# Designing an antibody against an Aquimarina DUF4180 protein

A tryptophan sits on the last helix of the DUF4180 domain-containing protein from Aquimarina, beside a strand rich in phenylalanine. This aromatic patch, bordered by charged residues, is where our antibody Fv is modelled to bind. All structures and binding outcomes here come from computation, and none has been measured.

Target sequence: MSEKFDKFYELEFYDTFVVVTVYKDVLLTLEKASKIREEIKLHFKSQDFLMITYRKFQHEVVKEVFQQGLPQNMKGLAIVSEEKTERDIALQQQKLFDKSFAFFSTLEEAKSWAEGYF

Starting antibody: VH: EVQLQQSGPELVKPGASVKMSCKASGYIFTEHDMHWVKQKPGQGLEWIGYIIPNSGRTKYNEKFKGKATLTSDKSSSTAYMELSSLASEDSAVYYCARVGGSMAFAYWGQGTLVTVSA VL: NIMMTQSPSSLAVSAGEKVTMSCKSSQSLLGSGPYGQFLAWYQQKPGQSPKLLIYWASIRESGVPDRFTGSGSGTDFTLTISSVQAEDLAVYYCHQARGPRTFGGGTKLEIK

Folding the sequences together gives this model.
Amino acid sequence: MSEKFDKFYELEFYDTFVVVTVYKDVLLTLEKASKIREEIKLHFKSQDFLMITYRKFQHEVVKEVFQQGLPQNMKGLAIVSEEKTERDIALQQQKLFDKSFAFFSTLEEAKSWAEGYF
Amino acid sequence: EVQLQQSGPELVKPGASVKMSCKASGYIFTEHDMHWVKQKPGQGLEWIGYIIPNSGRTKYNEKFKGKATLTSDKSSSTAYMELSSLASEDSAVYYCARVGGSMAFAYWGQGTLVTVSA
Amino acid sequence: NIMMTQSPSSLAVSAGEKVTMSCKSSQSLLGSGPYGQFLAWYQQKPGQSPKLLIYWASIRESGVPDRFTGSGSGTDFTLTISSVQAEDLAVYYCHQARGPRTFGGGTKLEIK
Repeated sequence: MSEKFDKFYELEFYDTFVVVTVYKDVLLTLEKASKIREEIKLHFKSQDFLMITYRKFQHEVVKEVFQQGLPQNMKGLAIVSEEKTERDIALQQQKLFDKSFAFFSTLEEAKSWAEGYF
Repeated sequence: EVQLQQSGPELVKPGASVKMSCKASGYIFTEHDMHWVKQKPGQGLEWIGYIIPNSGRTKYNEKFKGKATLTSDKSSSTAYMELSSLASEDSAVYYCARVGGSMAFAYWGQGTLVTVSA
Repeated sequence: NIMMTQSPSSLAVSAGEKVTMSCKSSQSLLGSGPYGQFLAWYQQKPGQSPKLLIYWASIRESGVPDRFTGSGSGTDFTLTISSVQAEDLAVYYCHQARGPRTFGGGTKLEIK
């Protein structure tokens, strides 16, 4: 029996933000996003935080992920990608999201922004 | 529809304090930060700071530390700003504002006029 | 703090004319993003609250007419009104959110 779960994401936690990386070719549905959010909620509990999504690998995100099931203490979202197509996608996704939303081409820039947010 | 309704104008004496309100509707109050902005008559805009209603955490423009105090009441969906030790330079319109799906202020209250007169 | 300098401080034009106004920041507002995500423009008509006009330096807020165009990057930003209408009488402010938020001093637009 395999003890390994088919995990489709990685999390890296910091004091006031989390970096989320979703693996290649994943379709990020609301159900999958909810699993990621459950782990994040266990870490931050009631503490306010930012989410940084590092789009290192190509994957798709259904629009409901930006509109439903967002943790109440998640105060903003940053998208990180060096790819121009990901910038254009993020612009369309921004229209679905009603909290602080930013795009960065490097993870270091996104972390600097998140560290100074609070 | 997001609406920010501010309290009415205040006429106050130098050295006094004033507390104004910003009642939010059309969204979940604890999911969004509330910002405050000062505008002296015929002049530009100055950012005062924000409050995170979910946690009560605040961040202030250094210029306004000790002058402004930001609070909120979750049960009434109302943010407050108190100005202390009022002087003539505190005469201004004060706005509450909320970020939209960017880092820009998509929603503004109608403003509260504070007049400090000897 | 990042200083925002707008020019001109005021101008007057005839309806139908093209208007261009400048906003310069004392530090770059673009990390690596191409859209100027920290830069916004607001329109404030007489007696009204500011209204968000442009975010991400160049993206029009919903309901903003096509005649308003934001452009620029880094430290130099421009708001253009391609054919000014009478209702465009306002003061226009730029705003940065890279650091503690600051606004430009405004450009007052009058219609002759």

Numbering runs sequentially along each chain. Each variant is compared with the parent sequence, the best design up to that point.

1. Aspartate in place of heavy-chain Glu31, with tyrosine in place of heavy-chain His32, is predicted to be very harmful. In the parent, Glu31 touches target Gln72 and hydrogen-bonds through its backbone to target Lys99, while His32 rests on target Asp98 and Lys99. The variant has no reliable docking position. The shorter acid or the larger ring may fit poorly, but their effects cannot be separated.

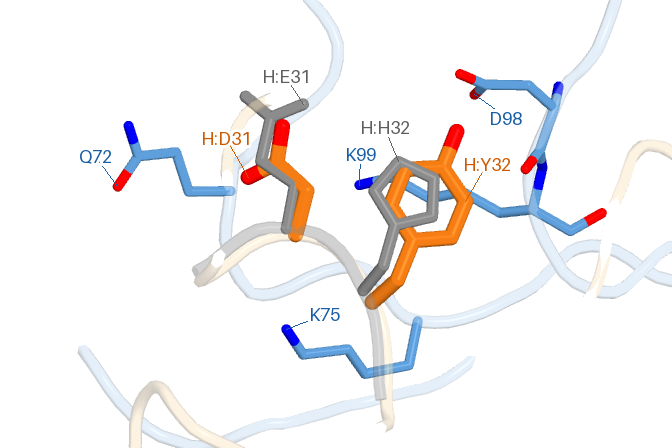
Heavy-chain Asp31 and Tyr32 overlaid on the parent pose near target Gln72, Lys75, Asp98 and Lys99, with old side chains gray, new ones orange and the target blue. Throughout, dashed lines are the polar contacts of just the one model drawn; a bond that most other predictions lack is treated as absent in the text.

2. Proline in place of heavy-chain Asp33 ranks far lower. The aspartate hydrogen-bonds to target Tyr117, and without it the model cannot place the antibody confidently. Proline offers no polar side chain and restricts the backbone, either of which could matter.

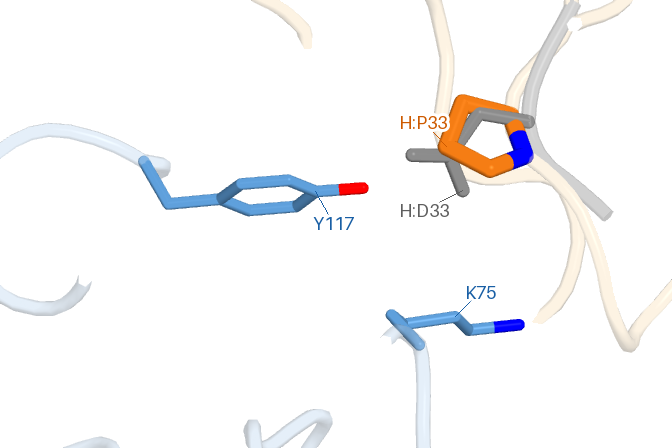
Proline in place of heavy-chain Asp33, overlaid on the parent pose beside target Lys75 and Tyr117.

3. Serine in place of heavy-chain Ile52, with arginine in place of heavy-chain Gly101, is expected to enhance affinity greatly. Ile52 lies against target Asp48, Lys75 and Phe118, whereas serine hydrogen-bonds to Asp48. Gly101 only grazes the target, while arginine reaches along target Lys95 and bonds to its backbone. Heavy-chain Asp33 also trades its bond to target Tyr117 for a salt bridge with Lys75, though it now sits near the like-charged Asp48. Either mutation could drive the gain, and both enter the parent sequence.

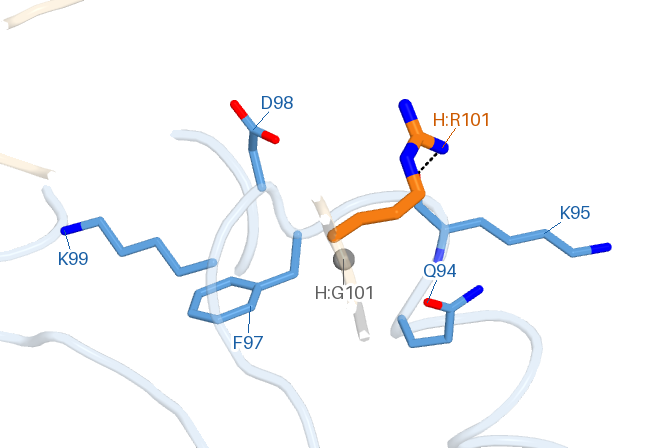
Arginine in place of heavy-chain Gly101, with target Gln94, Lys95, Phe97, Asp98 and Lys99.

4. Tryptophan in place of light-chain Phe38 is predicted to destabilize the complex severely. Both rings contact target Phe104 and Trp113, but in the variant light-chain Tyr55 loses target Gln94 and light-chain Pro34 loses target Leu91. The bulkier ring probably displaces its neighbours, so Phe38 stays.

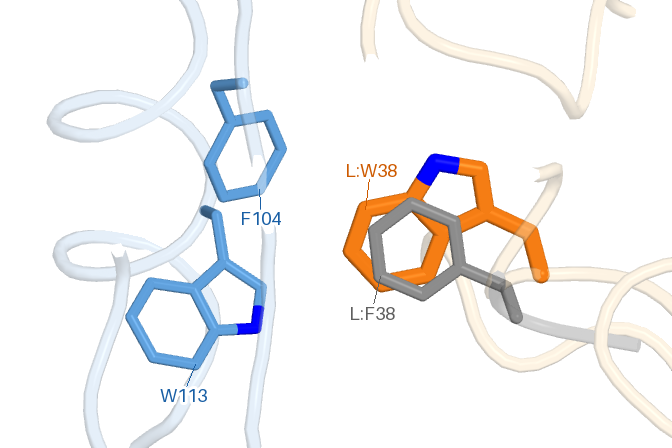
Tryptophan in place of light-chain Phe38, beside target Phe104 and Trp113.

5. Valine in place of heavy-chain Thr30 scores above the parent. Both residues hydrogen-bond to target Lys75 through the backbone, which needs no side-chain hydroxyl. Farther away, light-chain Tyr35 gains contact with target Arg87. The local contacts do not explain the improvement, but Val30 is carried forward.

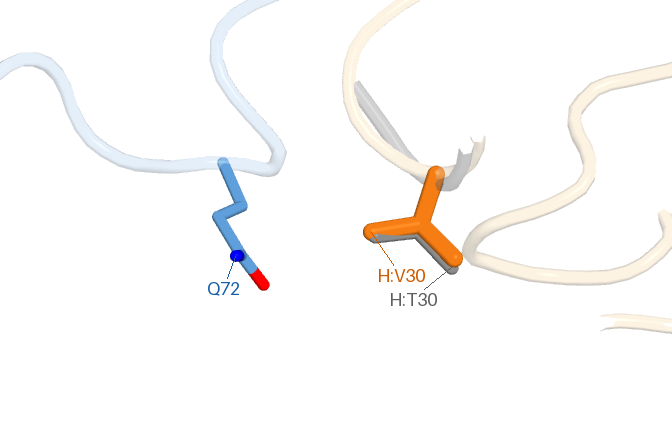
Valine in place of heavy-chain Thr30, near target Gln72.

6. Asparagine in place of heavy-chain Gly100 is predicted to be helpful. Like glycine, it only brushes target Asp98, Lys99 and Ser100. Its neighbours do more: heavy-chain Arg101 gains contact with target Gln94 and a backbone-to-backbone hydrogen bond with target Phe101, which heavy-chain Met103 now also touches. Asparagine may favor a better-fitting shape of this loop, CDR-H3, and it joins the parent sequence.

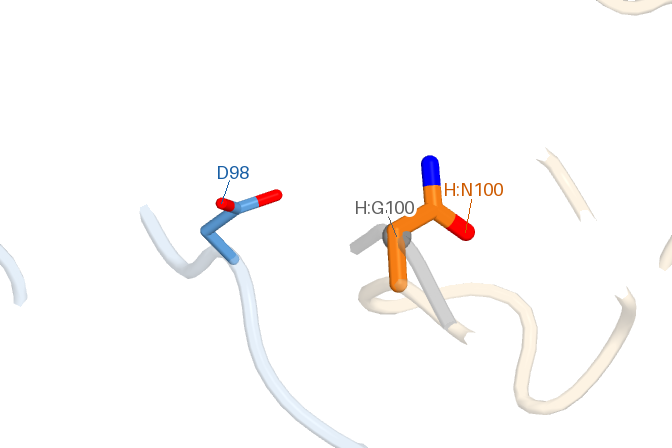
Asparagine in place of heavy-chain Gly100, near target Asp98.

7. Histidine in place of light-chain Tyr35 is predicted to be harmless, with no clear gain. In this parent, tyrosine makes no consistent contact with the target, and neither does histidine, which may explain the tie. Tyr35 is retained.

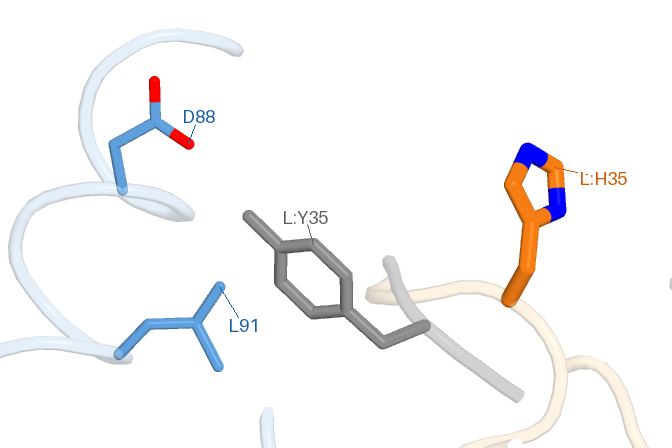
Histidine in place of light-chain Tyr35, with target Asp88 and Leu91.

8. Glutamate in place of light-chain Ser32 is expected to reduce affinity. Serine hydrogen-bonds to target Ser105 and Glu109. Glutamate loses those bonds and brings its negative charge close to Glu109, so repulsion is a likely reason.

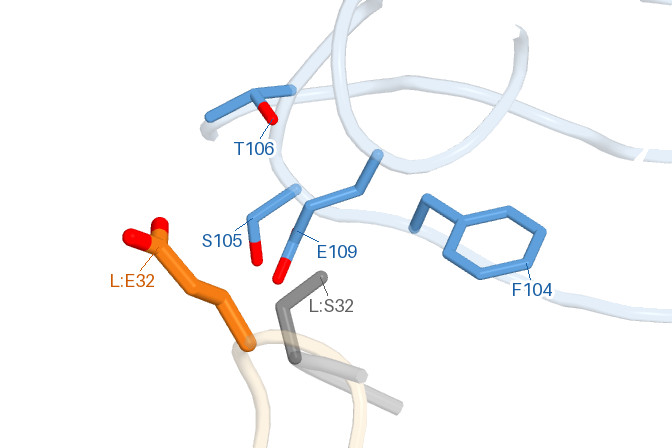
Glutamate in place of light-chain Ser32, beside target Phe104, Ser105, Thr106 and Glu109.

9. Glutamine in place of heavy-chain Glu31, with phenylalanine in place of heavy-chain Arg101, scores far below the parent. Glu31 contacts target Gln72, while Arg101 lies along target Gln94, Lys95 and Phe97 and pairs its backbone with target Phe101. The variant yields no dependable pose. A rigid ring may be a poor substitute for a flexible, polar arginine, although removing the charge at position 31 could also contribute.

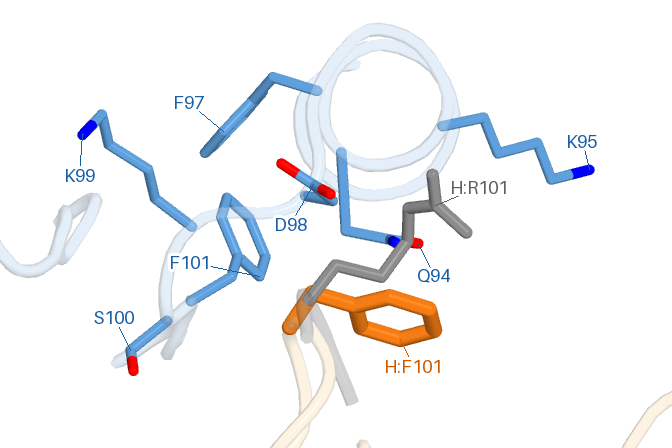
Phenylalanine in place of heavy-chain Arg101, with target Gln94, Lys95, Phe97, Asp98, Lys99, Ser100 and Phe101.

10. Asparagine in place of light-chain Tyr35, with alanine in place of light-chain Phe38, is predicted to be very harmful. The model finds no convincing arrangement for the complex. Tyr35 has no stable contact to lose, whereas Phe38 covers target Phe104 and Trp113. Removing that ring is the likelier cause, though the pair cannot prove it.

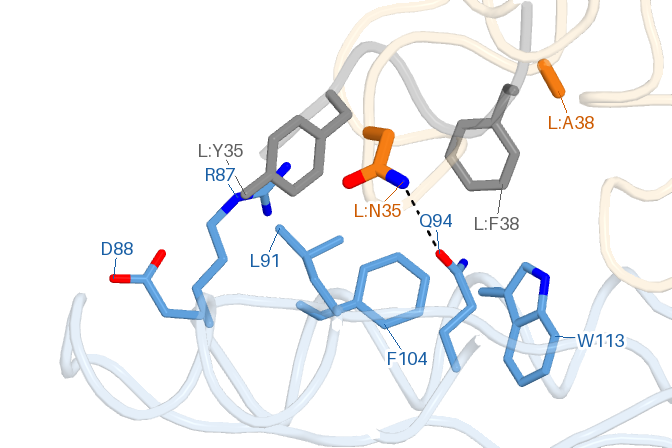
Light-chain Asn35 and Ala38 in place of tyrosine and phenylalanine, with target Arg87, Asp88, Leu91, Gln94, Phe104 and Trp113.

11. Aspartate in place of heavy-chain Asn100, with leucine in place of light-chain Tyr55, ranks much lower. Aspartate remains at the fringe of the interface, and leucine loses tyrosine's faint contact with target Gln94. Heavy-chain Met103 also comes away from target Phe101 and Ala102. An acid near target Asp98 may be unfavorable, or the framework mutation may disturb the loops it supports.

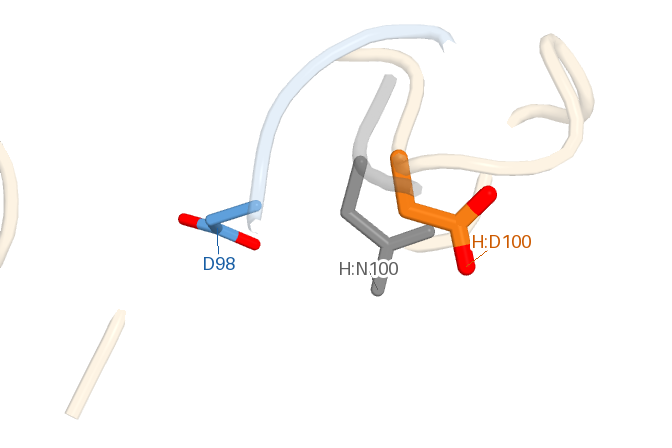
Aspartate in place of heavy-chain Asn100, near target Asp98.

12. Glycine in place of heavy-chain Ser55, with lysine in place of heavy-chain Asn100, is expected to reduce affinity sharply. Glycine gives up serine's hydrogen bond to target Asp48. Lysine still only skims the target and forms no salt bridge with its Asp98, while heavy-chain Met103 again loses target Phe101 and Ala102. The missing hydroxyl and an altered CDR-H3 are both plausible causes.

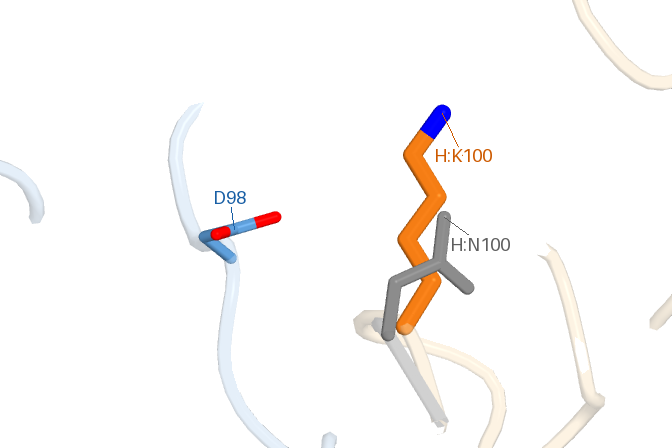
Lysine in place of heavy-chain Asn100, near target Asp98.

13. Glycine in place of heavy-chain Ser102, with phenylalanine in place of light-chain Tyr35, is predicted to destabilize the complex. Unlike the parent's tyrosine, phenylalanine settles against target Arg87, Ala90, Leu91, Phe101 and Phe103. However, glycine loses serine's slight contact with target Gln94, and both heavy-chain Met103 and light-chain Gln37 leave target Ala102. The new hydrophobic contacts may come at the expense of the fit nearby, or glycine may loosen CDR-H3.

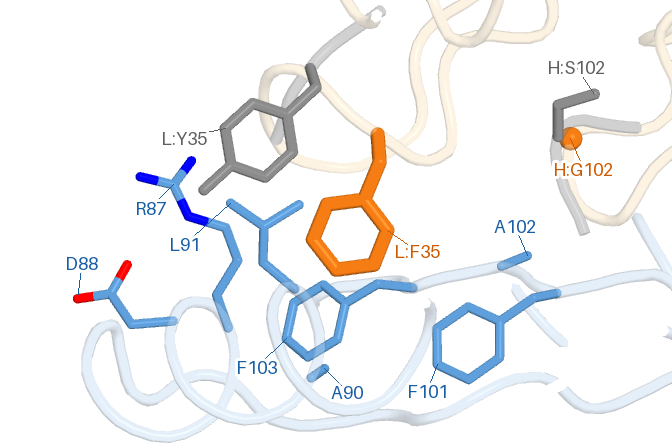
Light-chain Phe35 and heavy-chain Gly102 in place of tyrosine and serine, with target Arg87, Asp88, Ala90, Leu91, Phe101, Ala102 and Phe103.

14. Aspartate in place of heavy-chain Glu31, with isoleucine in place of light-chain Tyr35, scores far below the parent. Aspartate hydrogen-bonds to target Gln72, and isoleucine nestles against target Ala90, Leu91 and Phe101 through Phe103. Meanwhile, heavy-chain Val30 and Asn54 lose their hydrogen bonds to target Lys75 and Ser46, respectively. The shorter acid may pull its loop out of position. All three variants that replace Glu31 fare much worse, though each carries a second mutation.

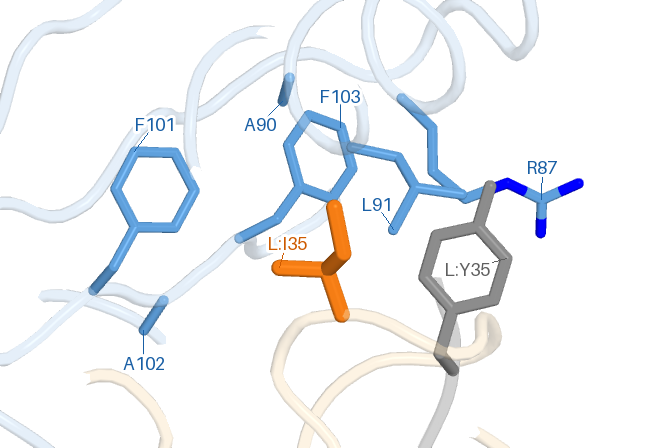
Isoleucine in place of light-chain Tyr35, with the parent overlaid on the new pose beside target Arg87, Ala90, Leu91, Phe101, Ala102 and Phe103.

15. Histidine in place of heavy-chain Arg57, with glycine in place of light-chain Ser32, is predicted to be helpful. Histidine keeps arginine's contact with target Phe118. Glycine gives up serine's bonds to target Ser105 and Glu109 and instead forms a backbone-to-backbone hydrogen bond with target Phe103, perhaps because it lets the loop approach the strand differently. Heavy-chain Met103 loses target Phe101 and Ala102 here too, so that loss alone need not lower a design's rank. Both mutations are kept, with their individual contributions unresolved.

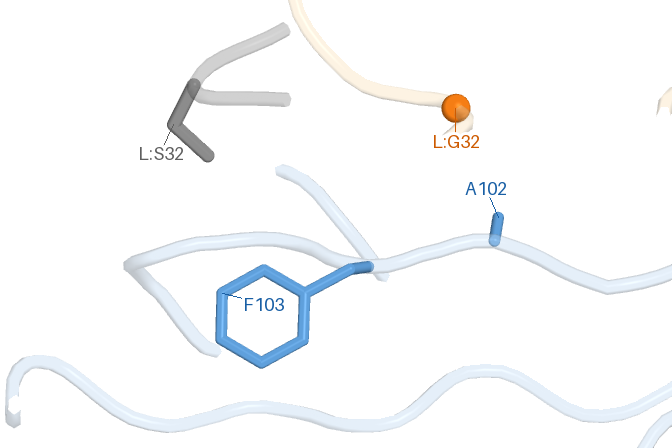
Glycine in place of light-chain Ser32, with the parent overlaid on the new pose beside target Ala102 and Phe103.

Variant 15 is the best design overall and ranks far above the starting antibody, with a confidently predicted interface. It carries heavy-chain Val30, Ser52, His57, Asn100 and Arg101, plus light-chain Gly32.

Final antibody: VH: EVQLQQSGPELVKPGASVKMSCKASGYIFVEHDMHWVKQKPGQGLEWIGYISPNSGHTKYNEKFKGKATLTSDKSSSTAYMELSSLASEDSAVYYCARVNRSMAFAYWGQGTLVTVSA VL: NIMMTQSPSSLAVSAGEKVTMSCKSSQSLLGGGPYGQFLAWYQQKPGQSPKLLIYWASIRESGVPDRFTGSGSGTDFTLTISSVQAEDLAVYYCHQARGPRTFGGGTKLEIK

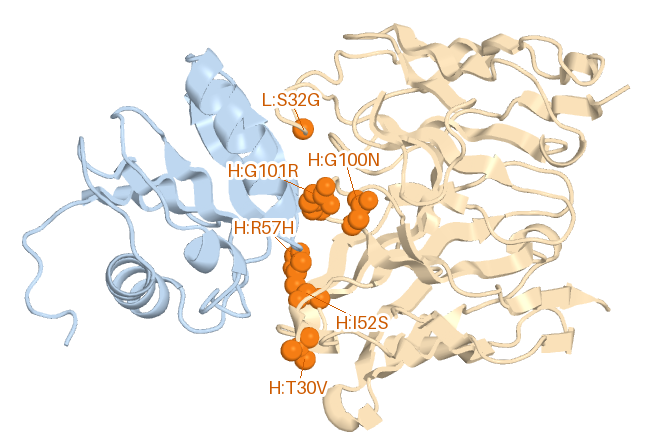
The final complex, with the target pale blue, the antibody pale orange and side chains that differ from the start as orange spheres.

What does this target want from a binder? At its aromatic patch, the predictions favor phenylalanine at light-chain 38, covering target Phe104 and Trp113, with heavy-chain Met103 also against Trp113. Light-chain Pro34 and Trp56 lie against target Phe101, and the backbones of heavy-chain Arg101 and light-chain Gly32 bond to the same strand. Arginine's long, polar side chain also suits target Gln94.

On the charged side, the favored design surrounds target Asp48 with small hydrogen-bond donors, heavy-chain Ser52, Asn54 and Ser55, and pairs heavy-chain Asp33 with target Lys75. The predictions also favor valine at heavy-chain 30, neutral asparagine at heavy-chain 100 and, less certainly, keeping heavy-chain Glu31.

They argue against proline at heavy-chain 33, a larger ring at light-chain 38 and an acid at light-chain 32 facing target Glu109. Evidence from paired mutations also cautions against shrinking light-chain Phe38, charging heavy-chain 100 or adding hydrophobic contacts at light-chain 35 without checking how the rest of the interface responds.